User: The target is a VgrG/Pvc8 family contractile injection system protein from Aeromonas salmonicida, possibly a single domain.

Target sequence: MAQSTGLQFTVKVGALADSTFVVASFKLEEGLNRPFNLKLEVASHQPDIDFGAVLDQPCELLVWYNGELQRRVCGVVSEFAQGDSGFRRTRYSLEVKPALWRLSLRQ

Starting nanobody: QVQLQESGGGLVQAGGSLRLSCAASRSISSFLMLNWYRQPPGMQRELVATIFFPLLNIYADSVKGRFTISRDRARNTVYLQMNSLKPEDTGVYYCNASVEYSGGKPTKDYWGQGTQVTVSS

Predicted complex (target, then binder):
Amino acid sequence: MAQSTGLQFTVKVGALADSTFVVASFKLEEGLNRPFNLKLEVASHQPDIDFGAVLDQPCELLVWYNGELQRRVCGVVSEFAQGDSGFRRTRYSLEVKPALWRLSLRQ
Amino acid sequence: QVQLQESGGGLVQAGGSLRLSCAASRSISSFLMLNWYRQPPGMQRELVATIFFPLLNIYADSVKGRFTISRDRARNTVYLQMNSLKPEDTGVYYCNASVEYSGGKPTKDYWGQGTQVTVSS
Repeated sequence: MAQSTGLQFTVKVGALADSTFVVASFKLEEGLNRPFNLKLEVASHQPDIDFGAVLDQPCELLVWYNGELQRRVCGVVSEFAQGDSGFRRTRYSLEVKPALWRLSLRQ
Repeated sequence: QVQLQESGGGLVQAGGSLRLSCAASRSISSFLMLNWYRQPPGMQRELVATIFFPLLNIYADSVKGRFTISRDRARNTVYLQMNSLKPEDTGVYYCNASVEYSGGKPTKDYWGQGTQVTVSS
């Protein structure tokens, strides 16, 4: 059984309000000779969020330890999809490339 | 199923150093987080250091500047270099790896059996 690490994660996307998305889950995917992807599953009370407000926008994953901000991990939203909706809650999926990934493309 | 095996523990005098190793039965590149925990005698298990790949190493305040977490992807091994050891660093040290963060915490994780570290005054 997993033991609490004191780690918590929050997310900011573009110009959207900080409360727009709550992180439900995420995982890191890494392949040989590829930049890694961060896959985020998030929830929002806002249905039908405009793709233009999210796709290609800056995305910051905020890492907290025991309530103290430790790091901002900056990337760009490379994919955005709307998923299942419940009563006043909608799930969304984001794929995020790290900021360094854009620098590697210049070469 | 993933197996993690710690080694490198032992008895050491205060001020000394130890290097702990954690060998994994599969590629450590597949994990979201790689962690070291410790359990001091009579106390609850506590986080010592973590790698959130590849962007962040986090250390408990009590070990900052003295401990370094690292990994060797070719050997599927996670290390904890422990310098300037103190008696309060005594405890069982556990390697932990998790695949996913969900429900407000890391999940789908694996634990090693632990290795004893004893620091004498």

Where is the site?

Reply: Mainly on target strands bearing Leu7, Phe9, Phe26, Leu28 and Val63. Every structure, gain, loss and neutral result here is estimated by computation, not measured. Numbering is sequential along each chain. Each mutant is built on, and compared with, the best nanobody so far: the template.

User: What do p.Leu55Tyr and p.Tyr101Trp do?

Reply: In CDR2, Leu55 makes a backbone hydrogen bond to target Arg71; in CDR3, Tyr101 contacts target Phe9, Val23 and Phe26. Predicted binding is improved, and both edits stay. Trp101 trades target Val23 for Leu7 and keeps a backbone hydrogen bond with Phe26. Tyr55 has no steady contact, so the broader indole may be responsible.

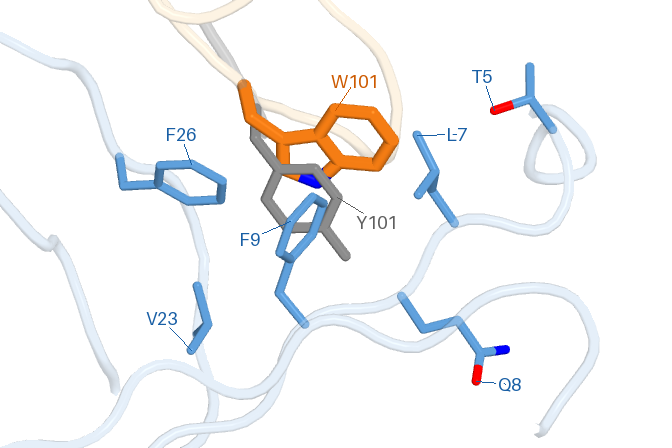
The p.Tyr101Trp edit (old side chain gray, new orange) with target Leu7, Phe9 and Phe26 (blue). The close-ups each come from a single predicted structure, whose polar contacts are dashed; some don't hold up in repeat predictions, and the text doesn't count them.

User: And p.Leu32Phe with p.Val99Ile?

Reply: Leu32 in CDR1 rests on target Phe26, while Val99 in CDR3 grazes target Phe26, Lys27 and Leu28. This mutant is predicted to bind worse. Phe32 adds target Leu28 and Ile99 still grazes Lys27, so the contacts offer no clear explanation.

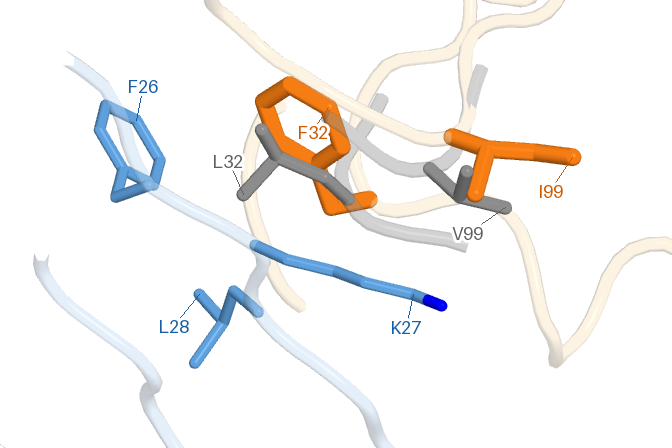
Edits p.Leu32Phe and p.Val99Ile with target Phe26, Lys27 and Leu28.

User: What about p.Ile58Leu and p.Gly103Tyr?

Reply: Ile58 in CDR2 meets target Tyr65; Gly103 in CDR3 brushes target Ala24. The modelled interaction gets much weaker, and the nanobody cannot be placed reliably. Perhaps the loop needs glycine's flexibility.

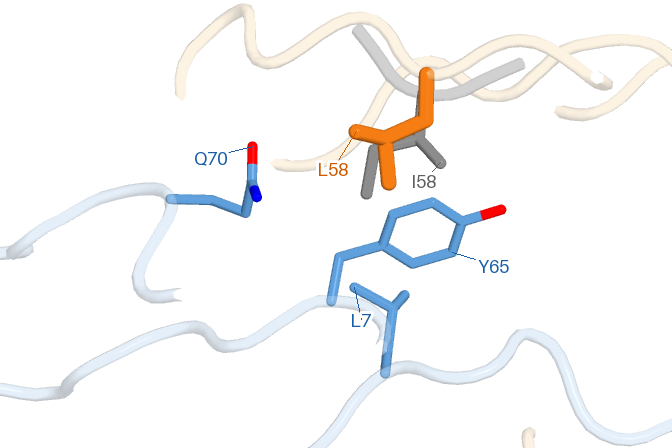
The p.Ile58Leu edit with target Leu7, Tyr65 and Gln70.

User: How do p.Phe52Leu and p.Pro54Tyr fare?

Reply: In CDR2, Phe52 contacts target Phe9, Phe26 and Val63, while Pro54 has no steady partner. The pair is predicted to boost binding and joins the template. The pose shifts: Leu52 keeps target Phe9 and Val63, Tyr54 reaches Leu28 and Phe36, and binder Phe53 gains target Phe26 and Leu61 but loses Phe36. The smaller leucine may let the loop settle differently.

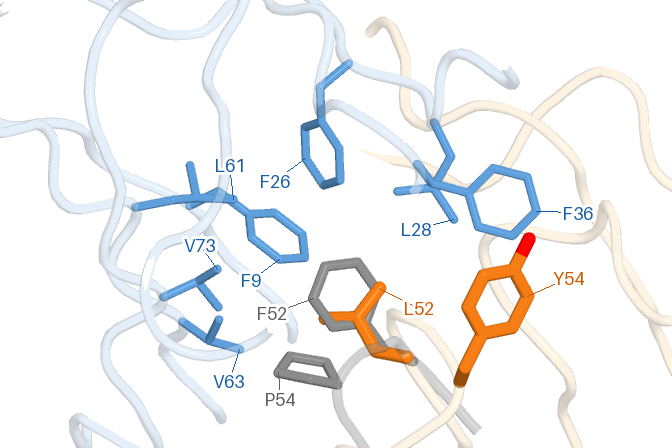
Edits p.Phe52Leu and p.Pro54Tyr with target Phe9, Leu28, Phe36 and Val63.

User: What of p.Phe31Trp, p.Leu52Thr and p.Ser102Tyr?

Reply: Phe31 in CDR1 grazes target Leu28, Leu52 contacts target Phe9 and Val63, and Ser102 in CDR3 skims target Ala24 and Ser25. Predicted binding is greatly reduced, with no dependable pose. Polar threonine may suit that hydrophobic patch poorly, or the larger rings may crowd the interface.

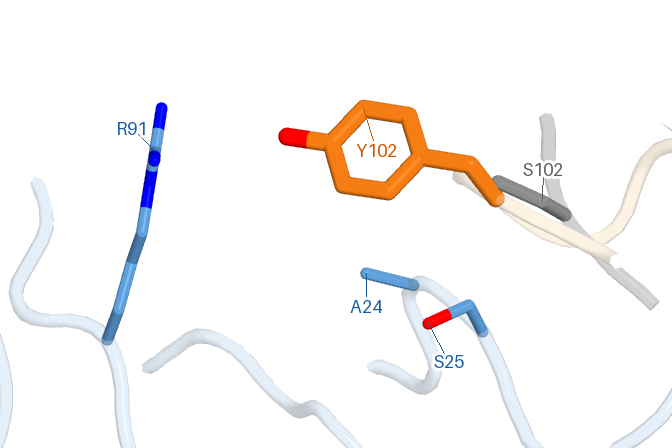
The p.Ser102Tyr edit, overlaid on the template's pose, with target Ala24 and Ser25.

User: And p.Leu32Glu with p.Ser102Phe?

Reply: Leu32 lies against target Phe26 and Leu28; Ser102 skims target Ala24 and Ser25. The mutant is predicted to bind far worse, and its placement is uncertain. A buried charge or an oversized ring could be responsible.

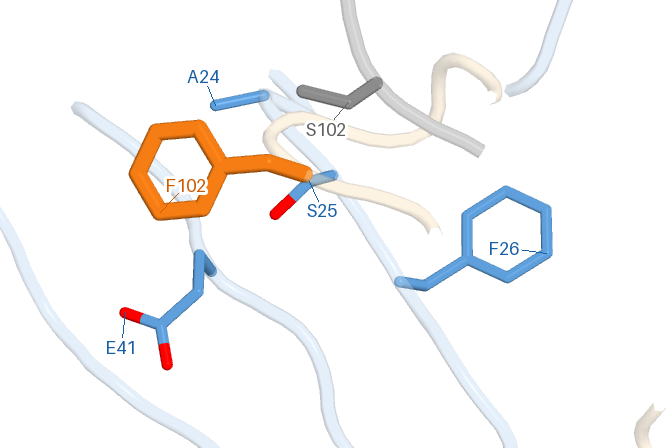
The p.Ser102Phe edit, overlaid on the template's pose, with target Ala24 and Ser25.

User: What happens with p.Phe53Arg and p.Tyr59Thr?

Reply: In CDR2, Phe53 sits among target Phe26, Leu28, Leu38, Leu61 and Val73; Tyr59 brushes target Tyr65. The modelled interaction gets weaker. In a shifted pose, Arg53 keeps target Leu28 and forms a salt bridge with Glu30, which probably cannot repay the lost hydrophobic packing. Thr59 still brushes Tyr65.

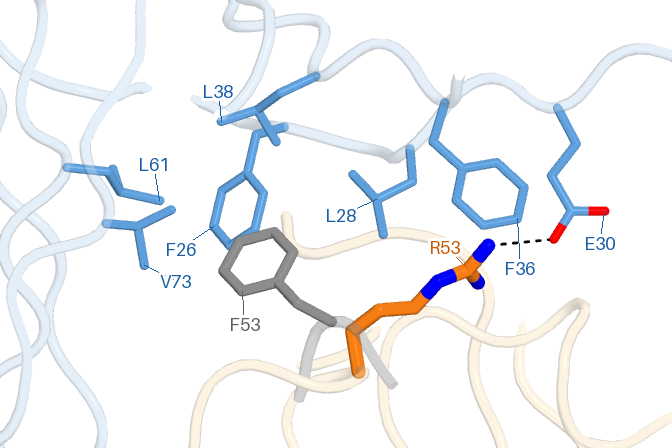
The p.Phe53Arg edit with target Leu28, Glu30 and Leu38.

User: How about p.Leu52Ile and p.Glu100Thr?

Reply: Leu52 contacts target Phe9 and Val63; Glu100 in CDR3 leans on target Lys27. These edits are predicted to diminish binding. Ile52 loses Val63, and Thr100 only grazes target Phe26 and Lys27. Altered branching or losing the negative charge beside lysine may matter.

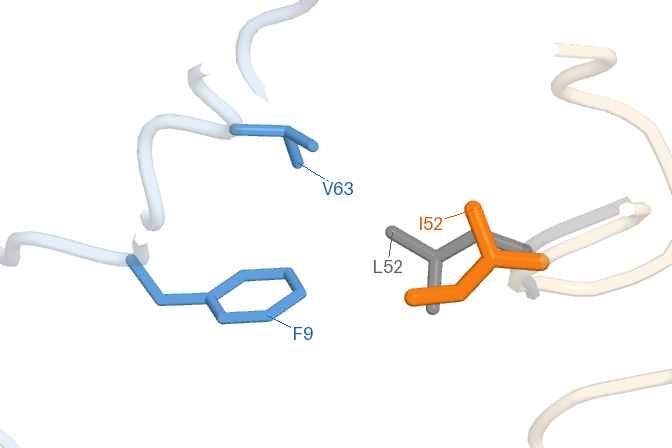
The p.Leu52Ile edit with target Phe9 and Val63.

User: And p.Met33Phe with p.Phe53Trp?

Reply: Met33 in CDR1 brushes target Leu7; Phe53 occupies the hydrophobic patch around target Leu38. Predicted binding is sharply reduced. Phe33 engages target Leu7 and Phe9, but Trp53 loses target Phe26 and Leu61, and binder Tyr54 leaves target Leu28. The combined bulk may fit poorly.

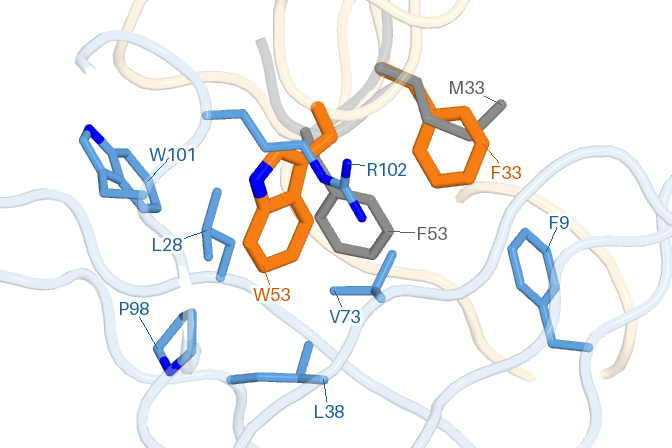
Edits p.Phe53Trp and p.Met33Phe with target Phe9, Leu28, Leu38 and Val73.

User: What do p.Leu56Ile and p.Lys105Arg do?

Reply: Leu56 in CDR2 touches target Arg71; Lys105 in CDR3 has no steady contact. The modelled interaction gets stronger, making this the template. Both positions behave as before, but Tyr55 gains target Arg102 and Ile58 gains target Gln70, while Gly103 loses its backbone bond to target Ala24. A subtle CDR2 adjustment may help.

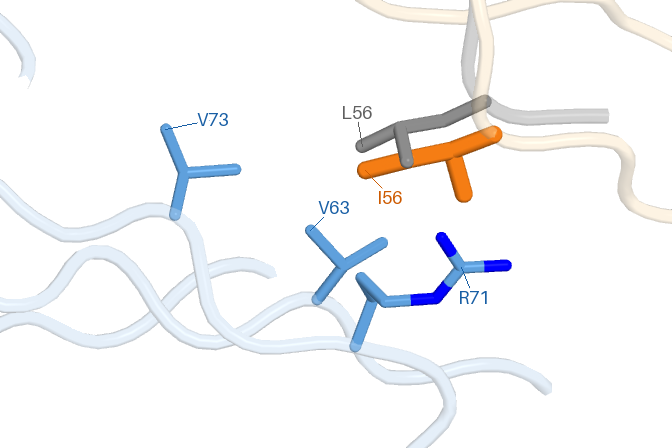
The p.Leu56Ile edit with target Val63, Arg71 and Val73.

User: What about p.Phe53Leu, p.Ser98Ala and p.Val99Leu?

Reply: Phe53 contacts its hydrophobic patch, including the target's own Trp101. In CDR3, Ser98 lacks steady contacts and Val99 grazes target Lys27 and Leu28. This mutant is predicted to bind better, and all three edits stay. Leu53 keeps target Leu28, Leu38 and Val73, while binder Leu52 gains target Phe26. Ala98 and Leu99 offer little contact, so the smaller Leu53 may help by making room for its neighbor.

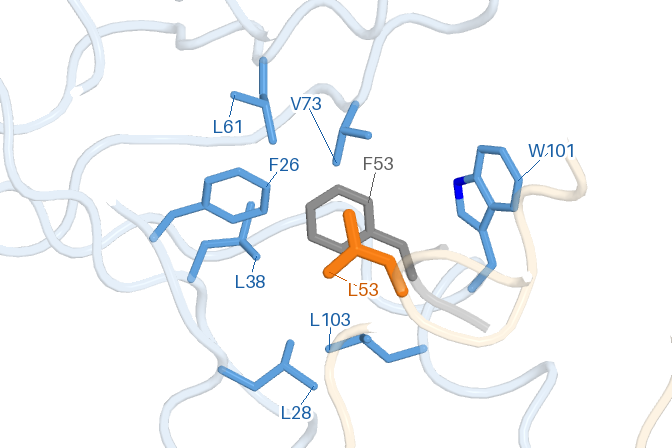
The p.Phe53Leu edit with target Phe26, Leu28, Leu38 and Val73.

User: And p.Thr50Val, p.Leu53Ser and p.Tyr55Trp?

Reply: Thr50 in CDR2 grazes target Leu7, and Leu53 holds target Leu28, Leu38 and Val73. Tyr55 touches the target helix at Leu105 and hydrogen-bonds to Arg102. The modelled interaction gets far weaker. Val50 changes little, Ser53 bonds to target Glu30 but loses Leu38 and Val73, and Trp55 leaves the helix. Either loss could matter.

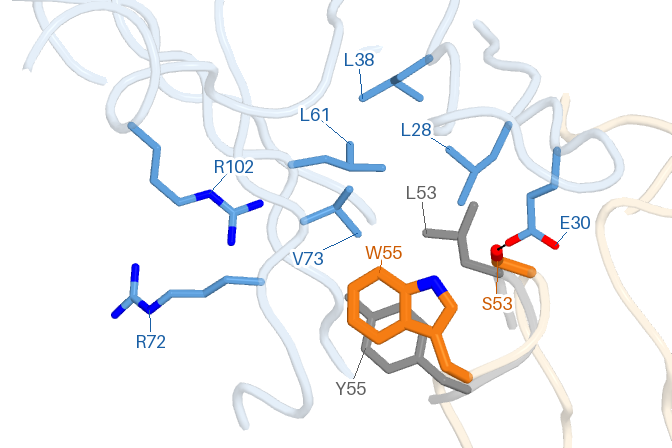
Edits p.Leu53Ser and p.Tyr55Trp with target Leu28, Glu30 and Arg102.

User: How do p.Ser29Asp and p.Arg105Glu fare?

Reply: Neither Ser29 in CDR1 nor Arg105 steadily touches the target. Predicted binding is essentially unchanged, so the template stands. Asp29 merely grazes target Leu28 and Phe36, and Glu105 stays free, which probably makes the charges tolerable.

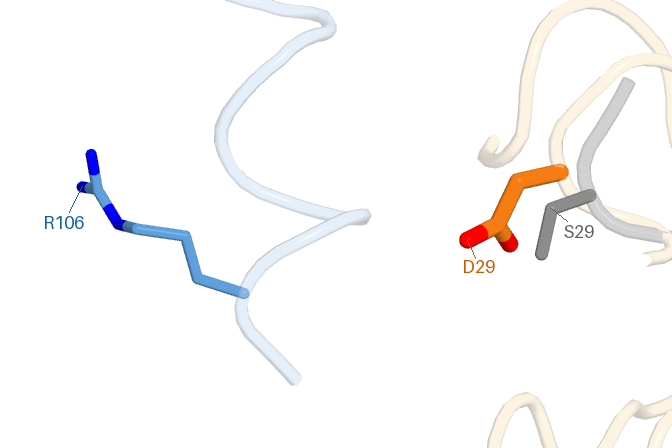
The p.Ser29Asp edit with target Arg106.

User: What of p.Phe31Thr, p.Leu52Pro and p.Ile58Val?

Reply: Phe31 brushes target Leu28; Leu52 contacts target Phe9, Phe26 and Val63; Ile58 meets target Leu7, Tyr65 and Gln70. The edits are predicted to diminish binding greatly, with no trustworthy pose. Proline might distort CDR2, and valine offers less packing surface.

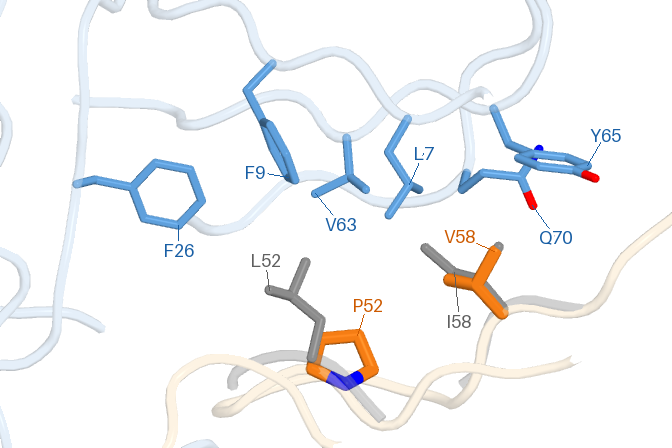
Edits p.Ile58Val and p.Leu52Pro, overlaid on the template's pose, with target Phe9, Val63 and Tyr65.

User: And p.Tyr54Lys, p.Tyr55Ala and p.Trp101Ser?

Reply: Tyr54 touches target Phe36, Tyr55 target Arg102 and Leu105, and Trp101 target Leu7, Phe9 and Phe26. The mutant is predicted to bind much worse. Lys54 only grazes target Leu28, Ala55 has no steady partner, and Ser101 keeps just Phe26, backbone bond included. Removing three aromatics probably strips away too much packing.

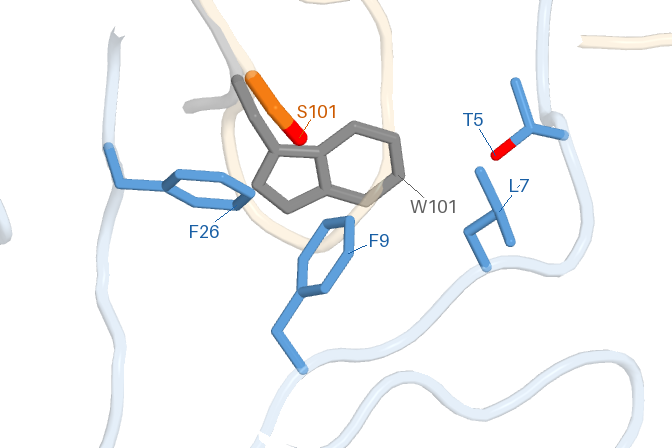
The p.Trp101Ser edit with target Leu7, Phe9 and Phe26.

User: What happens with p.Ser30Glu and p.Leu53Glu?

Reply: Ser30 in CDR1 skims target Leu28 and Phe36; Leu53 holds target Leu28, Leu38 and Val73. Predicted binding is greatly reduced. Neither glutamate makes a firm contact, the pose shifts, and binder Trp101 loses its backbone bond. The hydrophobic patch likely disfavors a carboxylate.

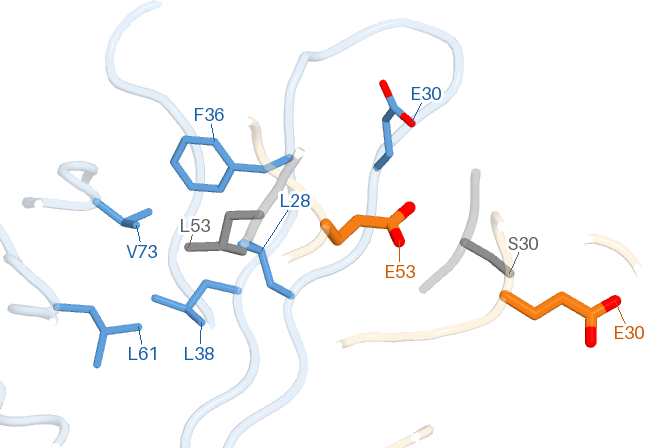
Edits p.Leu53Glu and p.Ser30Glu with target Leu28, Phe36, Leu38 and Val73.

User: How about p.Tyr54Glu and p.Arg105Lys?

Reply: Tyr54 rests on target Phe36; Arg105 has no steady partner. The modelled interaction stays about the same, and the template is kept. Glu54 only brushes target Leu28 and Lys105 remains free, suggesting the ring at 54 is dispensable.

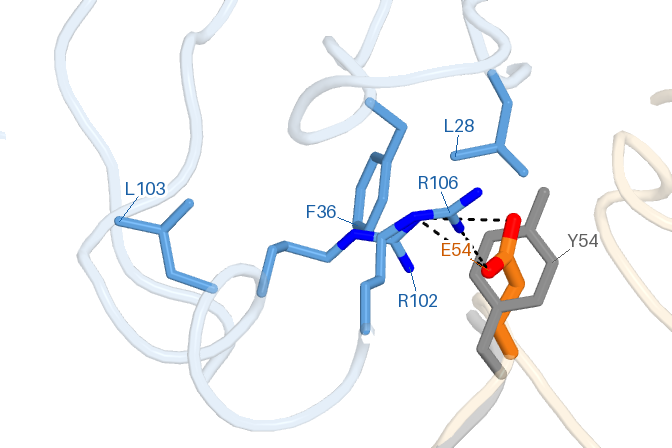
The p.Tyr54Glu edit with target Leu28, Phe36 and Arg106.

User: Which design is best overall?

Reply: The current template, which has a confidently modelled interface and is predicted to bind far better than the start. It carries p.Phe52Leu, p.Phe53Leu, p.Pro54Tyr, p.Leu55Tyr, p.Leu56Ile, p.Ser98Ala, p.Val99Leu, p.Tyr101Trp and p.Lys105Arg.

Final sequence: QVQLQESGGGLVQAGGSLRLSCAASRSISSFLMLNWYRQPPGMQRELVATILLYYINIYADSVKGRFTISRDRARNTVYLQMNSLKPEDTGVYYCNAALEWSGGRPTKDYWGQGTQVTVSS

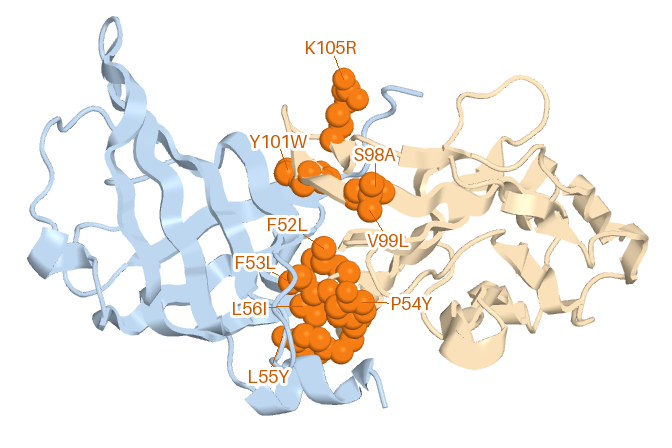
The final complex, target pale blue and binder pale orange, with side chains that differ from the start as orange spheres.

User: What does this target want from a binder?

Reply: Edits always come in groups here, so individual roles are inferred. The predictions favor leucines at binder 52 and 53, covering target Phe9, Phe26, Val63, Leu28, Leu38 and Val73. They favor tryptophan at 101, lying over target Leu7 and Phe9 with a backbone bond to Phe26, and tyrosine at 55, bonding to target Arg102. Binder Leu32, Ile56 and Ile58 extend the packing, and Glu100 meets target Lys27.

Binder positions 29, 54 and 105 appear to tolerate charge. The predictions disfavor mutants with polar, charged or oversized residues at 53, beta-branched residues or proline at 52, glutamate or phenylalanine at 32, a small residue at 101, or aromatic rings at 102 and 103.